The target is a bacterial transcriptional regulator of the BadM/Rrf2 family. Its site is a largely hydrophobic helical face near the C-terminus, bordered by acidic residues, a proline-containing loop and the first residues of the chain.

Target sequence: MKISSRGEYALRALIYLGTKHNEVITIEEISDKTLVPVNYLEQILLQLKRNGYVQSRRGVNGGYKLSRSPDEINIGEVIRNLEGPLAPMGCVSVTSYESCPIEAGCLLKPLWALVRDTVANLLDHTTLNDLLKGDL

The starting design was an 88-residue minibinder: NNNNNKGRFTKEERREVKRQLRELIPILKFVLYEYKELLEYYRREYRRLKREGKDGSPEMKRVERIIRWLEKQIEWIKDEIKFMKMLV

Modelled complex:
Amino acid sequence: MKISSRGEYALRALIYLGTKHNEVITIEEISDKTLVPVNYLEQILLQLKRNGYVQSRRGVNGGYKLSRSPDEINIGEVIRNLEGPLAPMGCVSVTSYESCPIEAGCLLKPLWALVRDTVANLLDHTTLNDLLKGDL
Amino acid sequence: NNNNNKGRFTKEERREVKRQLRELIPILKFVLYEYKELLEYYRREYRRLKREGKDGSPEMKRVERIIRWLEKQIEWIKDEIKFMKMLV
Repeated sequence: MKISSRGEYALRALIYLGTKHNEVITIEEISDKTLVPVNYLEQILLQLKRNGYVQSRRGVNGGYKLSRSPDEINIGEVIRNLEGPLAPMGCVSVTSYESCPIEAGCLLKPLWALVRDTVANLLDHTTLNDLLKGDL
Repeated sequence: NNNNNKGRFTKEERREVKRQLRELIPILKFVLYEYKELLEYYRREYRRLKREGKDGSPEMKRVERIIRWLEKQIEWIKDEIKFMKMLV
């Protein structure tokens, strides 16, 4: 499975917001605490808002907060909403039958499926609250 | 609708899945090493074919396709290892 820098940054932002007791946090504070540049955060927070994970507040004291309890935010769902399906890499697709230009690469398709399935199993049974408690 | 209770891992189940992920990481690192070795082999083949004036030949096109494929696989495996390390 591949996760983009955007997906990684989104998880950092969600984790930080989860530590803040449902307070409205400025984008500058989120950027400083997550080490994610503000320009990337603007796009990421908009997408998280569209997907119903955060809500925004305008004005001088504006910013973002979680719109759901950390118990209600499933990490597998978040990643799928940000990245699409938990798909394997190129020649190891969900169809599994596309040929590889090197025969040994085709023999590794079961390994890539095991990796995908193990990661998905963990993520689908993990909430943001689990991450906050250090259970992942 | 108590999905949290039905879909939640016990501490032991979570540790076991994390252990499975940790065991997969060195396997992926070994595959990464093997693919880097293959990539160097096919890069040498590319240079040999170029010296022989075989640009555009079917053999050169095959070698180029394999190189591009290996480069994509190596990038993906690196990203996967990084992500798995973040989970464990």

Nothing was assayed, and every structure and effect on binding described here was a model's prediction.

The binder's first helix ran along the target from L108 to L122, while its N-terminal loop reached H125. Its second helix extended from target P101 and I102, past W112, to M1 and I3. Each variant was made from the incumbent, the best design so far, and its replacements were carried forward only if it came out ahead.

The first variant combined V17→T, Q73→Y and W76→Y, and predicted binding was unchanged. Threonine, shaped much like valine, kept the first helix's contact with target L122. On the second helix, Y73 grazed target W112 where glutamine had grazed C91, and Y76 lay against M89 instead of K2 and W112. The contacts were rearranged with no net benefit.

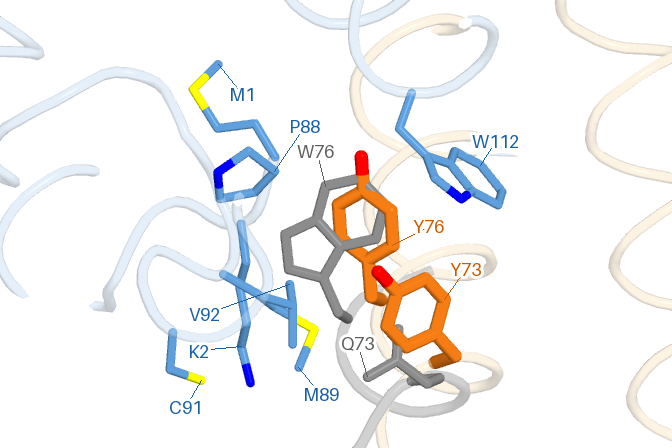
W76→Y and Q73→Y near target K2, M89, C91 and W112, with old side chains in gray, new ones in orange and target residues in blue. Throughout, dashed lines are the polar contacts of just the one model drawn; the text goes by what most predictions agree on, which may be fewer bonds.

K72→R, on the second helix, was expected neither to help nor to hurt. The replacement preserved the positive charge, and neither side chain made a lasting contact with the target.

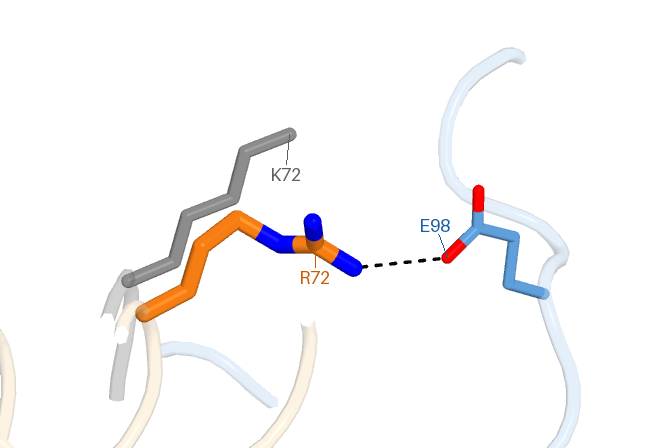
K72→R, shown with target E98.

Together, N5→P, P26→E and E80→T were predicted to boost binding, and this variant became the incumbent. Binder positions 5 and 26 did not engage the target before or after, though removing a proline from within the first helix may have steadied it. On the second helix, E80 had hydrogen-bonded to the backbone of target M1 and rested against M1 and V115. The shorter threonine gave up V115, kept the M1 contacts and added a hydrogen bond between the two main chains. That was a plausible source of the gain, but the three replacements could not be credited separately.

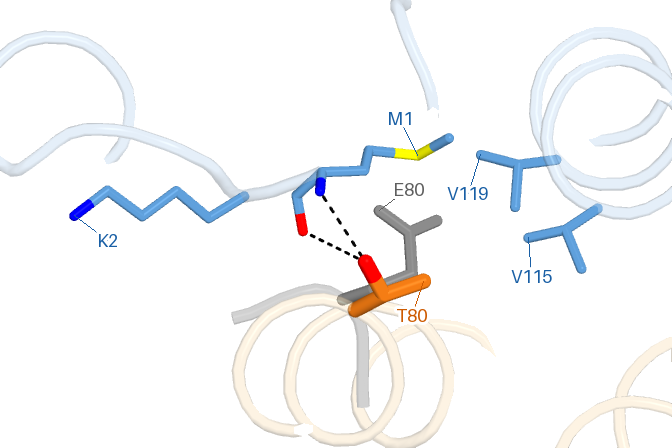
E80→T beside target M1, K2, V115 and V119.

With F9→V, R14→V and I77→W, predicted binding was sharply reduced. In the binder's loop, F9 had covered target N121, L122 and H125, whereas valine reached only H125. R14, on the first helix, had formed a salt bridge with target D130 and hydrogen bonds to T126 and the backbones of H125 and D135. Valine, short and nonpolar, lost them all. W77 stayed against target W112, as isoleucine had. The damage therefore probably arose at positions 9 and 14, in unknown proportions.

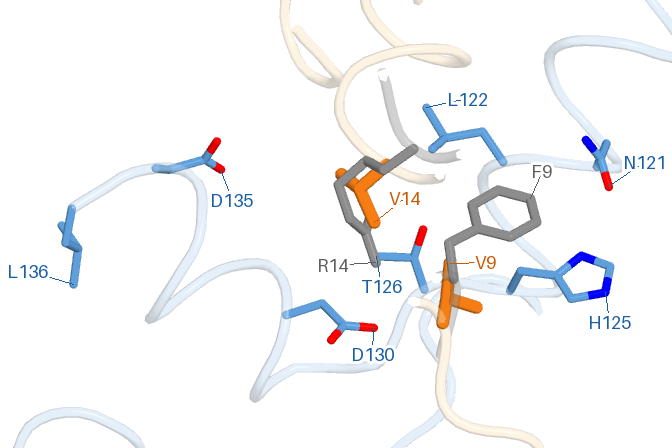
R14→V and F9→V among target N121, L122, H125, T126, D130 and D135.

K18→I left predicted binding unchanged. The lysine, on the first helix, had leaned on the target's last residue, L136, and hydrogen-bonded to its backbone. Isoleucine could not form that bond but met target L122, and the new hydrophobic contact may have offset the loss.

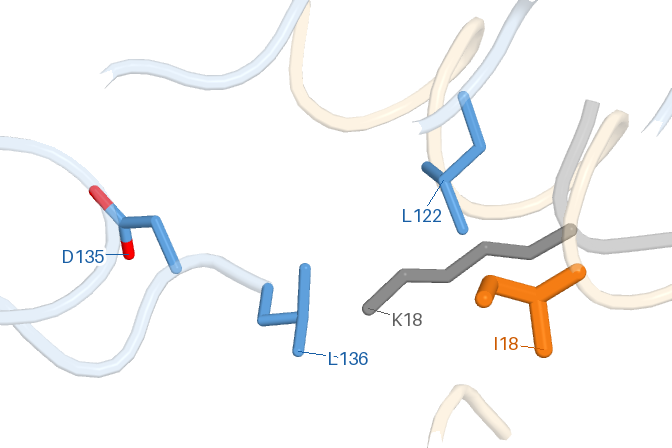
K18→I near target L122, D135 and L136.

T80→I was predicted to diminish binding. Isoleucine is branched like threonine but has no hydroxyl. The hydrogen bonds to target M1 disappeared, leaving only glancing contacts with I3 and V115, and binder D79 and F83 let go of target K2 and M1, respectively. Since this was a lone replacement, it pointed to a real role for position 80, apparently in securing the target's N-terminus through polar contacts.

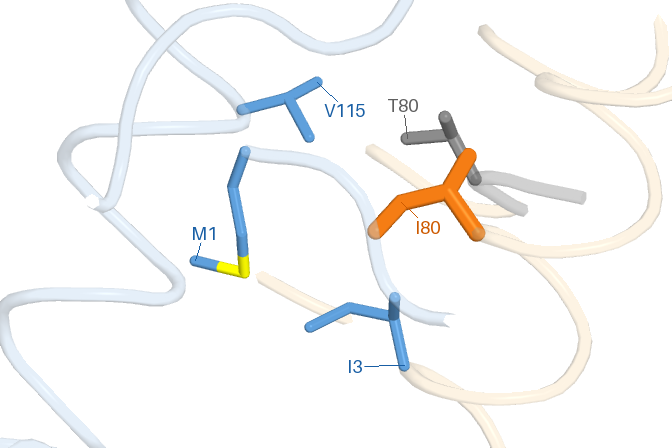
T80→I with target M1, I3 and V115.

Predicted binding held level with W69→F. This second-helix tryptophan had spread across target C100, P101, I102 and G105. The smaller ring retained P101 and I102, so the extra reach of the indole seemed dispensable.

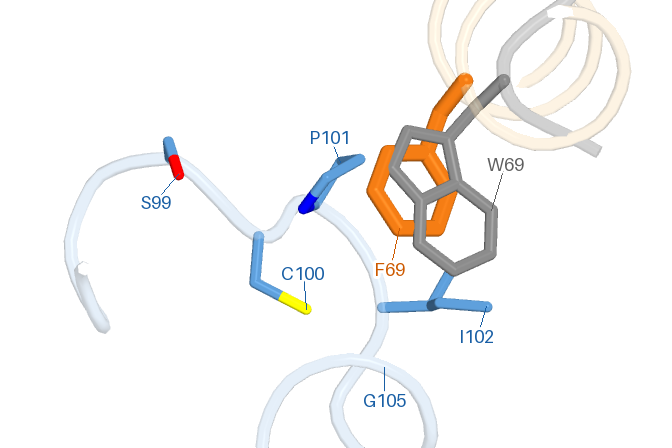
W69→F against target C100, P101, I102 and G105.

W69→K was likewise expected to make no difference. Lysine touched only target P101, and neighboring binder I66 lost I102. Even an aromatic ring was evidently optional here, which suggested that this patch contributed less than its contacts implied.

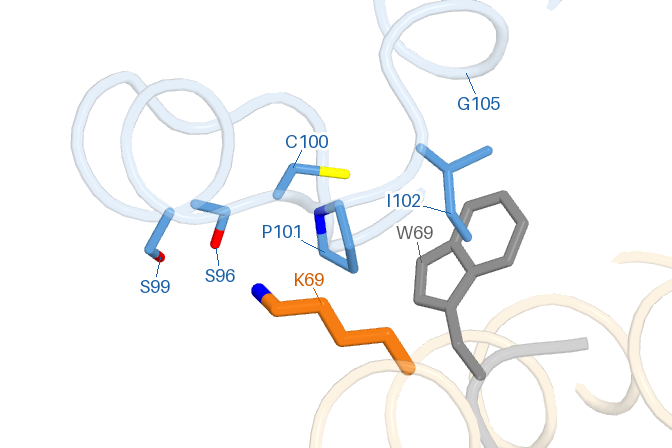
W69→K alongside target C100, P101, I102 and G105.

The replacement V17→Q produced no change in predicted binding. Valine's hydrophobic contact with target L122 gave way to a hydrogen bond from the glutamine to N121. With the earlier threonine, this suggested a position on the rim of the interface, where polar and nonpolar side chains could both find partners.

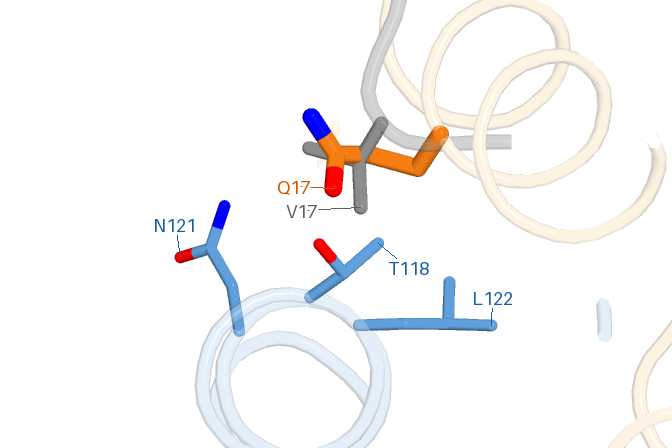
V17→Q near target T118, N121 and L122.

A variant carrying K6→Q, L38→S and F83→W was expected to hurt binding. Neutral glutamine lost the salt bridge from the binder's loop to target D124, and serine lost the first helix's faint contact with I102. Near the end of the second helix, F83 had sat against target M1 and I3, whereas the larger tryptophan lay against I3, I79 and L123. Binder T80 also lost its main-chain hydrogen bond to M1. The bulkier ring may have disturbed the target's N-terminus, although the lost charge could also have mattered.

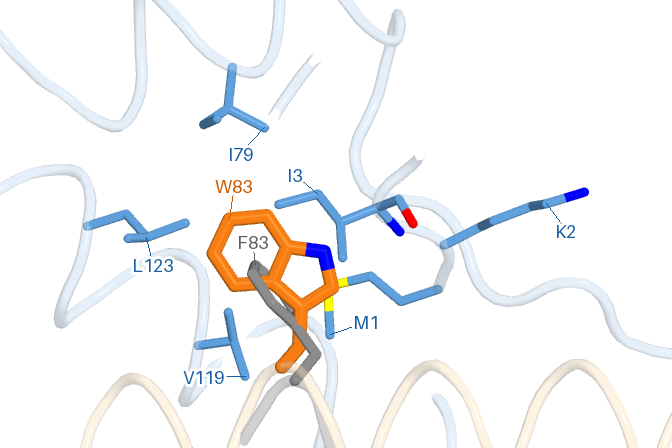
F83→W among target M1, I3, I79, V119 and L123.

Predicted binding was unchanged by R8→K in the binder's loop. Arginine had paired with target D130, and lysine paired with D71 instead, while both lay close to the like charge of K133. One salt bridge appeared to serve as well as the other.

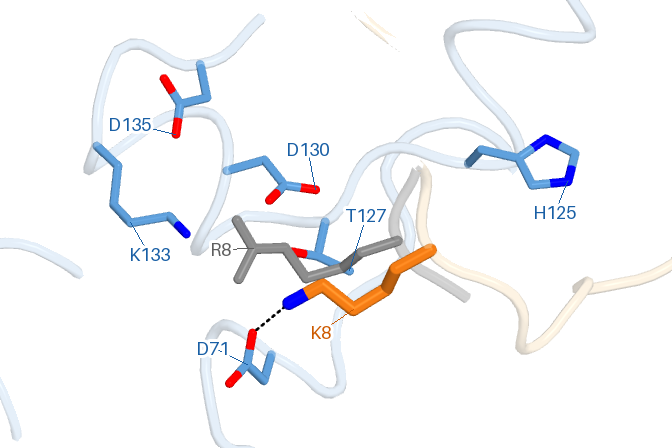
R8→K with target D71, D130 and K133.

L28→S improved predicted binding and gave a new incumbent. The leucine, midway along the first helix, had contacted target W112 and V115, and serine kept only W112. Binder V31 gained a contact with W112, while binder L21 lost one with V119. A smaller side chain may have let the helix settle around the bulky target tryptophan, but the contacts alone did not explain the gain.

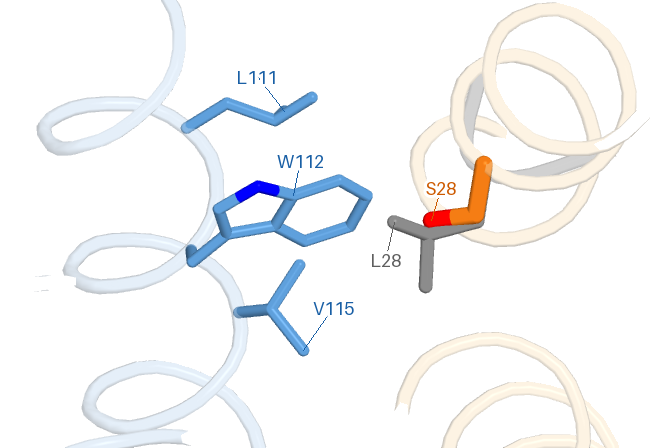
L28→S facing target L111, W112 and V115.

L21→P was predicted to diminish binding greatly. Leucine had rested on target T118, and proline touched both T118 and L122, so local contact was not lacking. Proline, however, cannot donate the backbone hydrogen bond that a helix needs, and it probably distorted the first helix. Consistent with that, binder F9 slipped off target N121 and L122.

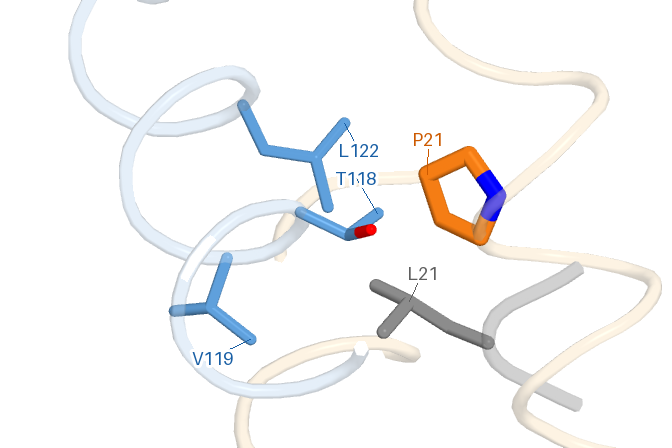
L21→P opposite target T118, V119 and L122.

After W76→E, predicted binding stayed where it had been. The tryptophan had contacted target M1, P88 and W112. Glutamate lay against M89 and hydrogen-bonded to the backbone of G90, and binder I77 also picked up M89. As with the earlier tyrosine, a different side chain found other partners in the nearby target loop, which may have compensated.

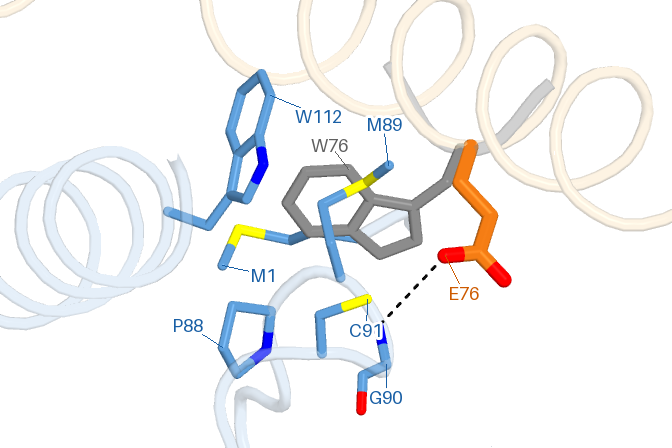
W76→E near target M1, P88, M89, G90 and W112.

The combination of V31→A, K72→R and I77→T was expected to be neutral. Alanine still reached target L108 and W112, threonine still met W112, and position 72 remained out of contact. Binder Y35 gained a hydrogen bond to W112. The surface around that tryptophan thus seemed to accept smaller partners from both helices.

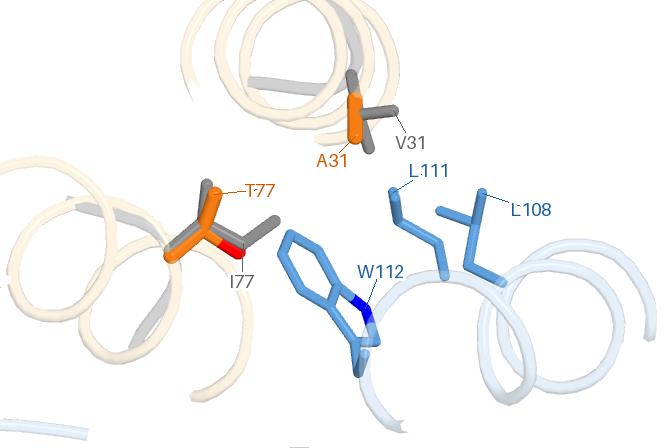
V31→A and I77→T around target L108, L111 and W112.

I27→A, R62→M and I66→L together also left predicted binding unchanged. On the first helix, alanine only brushed target L111, which isoleucine had contacted firmly. On the second, methionine lost arginine's slight touch on target P101, and leucine kept P101 but not I102. Thinning these contacts carried no evident cost, in keeping with the tolerance at position 69.

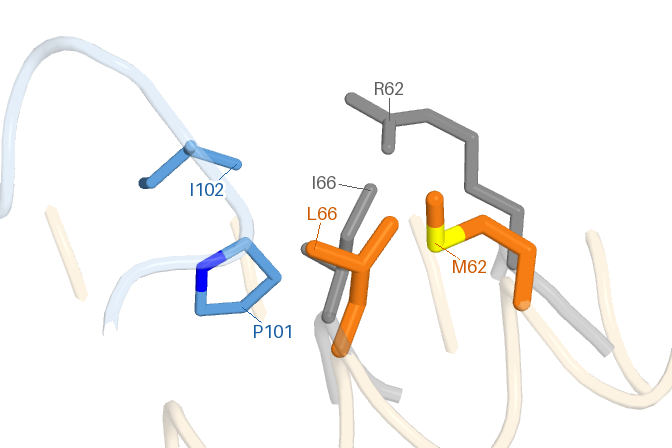
I66→L and R62→M beside target P101 and I102.

The variant with K6→E, L24→P and I77→A was expected to hurt binding severely, and it could not be placed on the target with any confidence. In the incumbent, L24 had nestled among target L114, V115 and T118, I77 had met W112, and K6 had no persistent partner. A proline in the middle of the first helix was the likeliest culprit, since it would remove a central hydrophobic side chain and interrupt the helix. Without a reliable pose, that remained a guess.

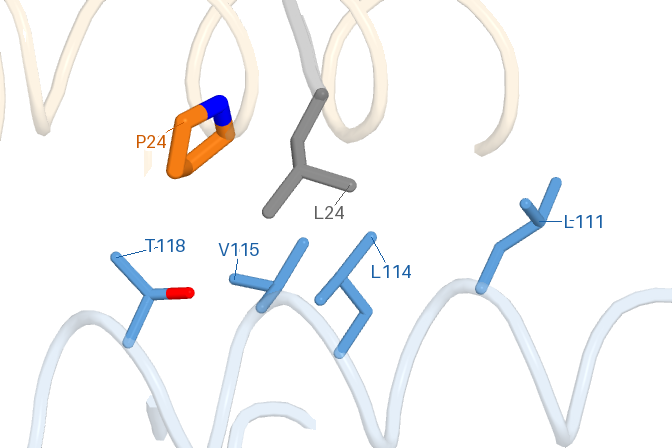
L24→P, shown with target L111, L114, V115 and T118.

Predicted binding was greatly reduced by F9→K, I27→M and F83→W. K9 kept target H125 and hydrogen-bonded to N121 but lost the hydrophobic contact with L122. M27 simply took over the contact with target L111. W83 left target M1, I3 and V119 for L11 and I79, and binder D79 lost target K2. Both phenylalanines were suspects, since each had also been replaced in an earlier variant that fared worse, though never alone.

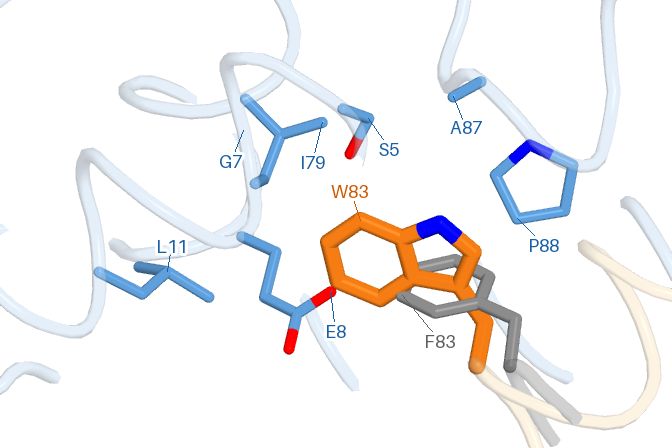
F83→W near target E8, L11, I79 and P88.

L21→D, I27→T and Y35→Q, all on the first helix, were predicted to diminish binding substantially. T27 and Q35 preserved the contacts with target L111 and L108, respectively. D21 only skimmed T118 and L122, and it put a carboxylate against a mostly nonpolar surface with no positive partner. It was the probable cause, though not an isolated one. Proline and aspartate are both poorer helix formers than leucine, which could help explain both results at this position.

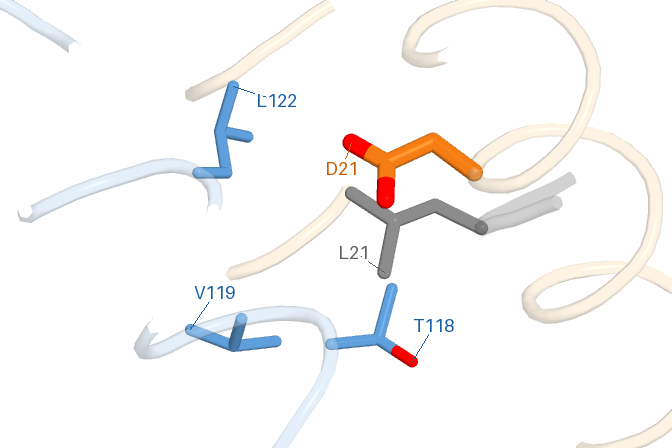
L21→D opposite target T118, V119 and L122.

The best design overall was the incumbent carrying N5→P, P26→E, L28→S and E80→T. Its predicted binding was greatly improved over the start, and its interface was modelled with confidence.

Final sequence: NNNNPKGRFTKEERREVKRQLRELIEISKFVLYEYKELLEYYRREYRRLKREGKDGSPEMKRVERIIRWLEKQIEWIKDTIKFMKMLV

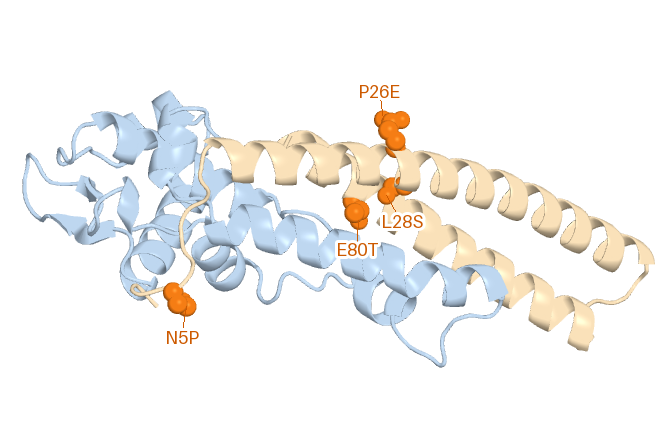
The final complex, with the target in pale blue, the binder in pale orange and the side chains that differ from the start as orange spheres.

For this target, the predictions favored an unbroken first helix, with leucines at binder positions 21 and 24 facing the stretch from target L114 to T118, and a small serine at 28 against W112. At the target's C-terminal end, they favored binder F9 over L122 and H125, with R14 bonding to D130 and the nearby backbone. At its N-terminus, they favored a polar threonine at binder position 80 to hydrogen-bond with M1, and phenylalanine at 83 against I3. The evidence was direct for positions 21, 28 and 80, but came from combined replacements for 9, 14, 24 and 83.

Binder positions 17, 18, 69 and 76 accepted quite different chemistry, and 27, 31 and 77 tolerated smaller side chains in combination. The predictions argued against proline at 21 and isoleucine at 80 and, less directly, against proline at 24, a negative charge at 21, tryptophan at 83, and giving up the aromatic ring at 9 or the arginine at 14.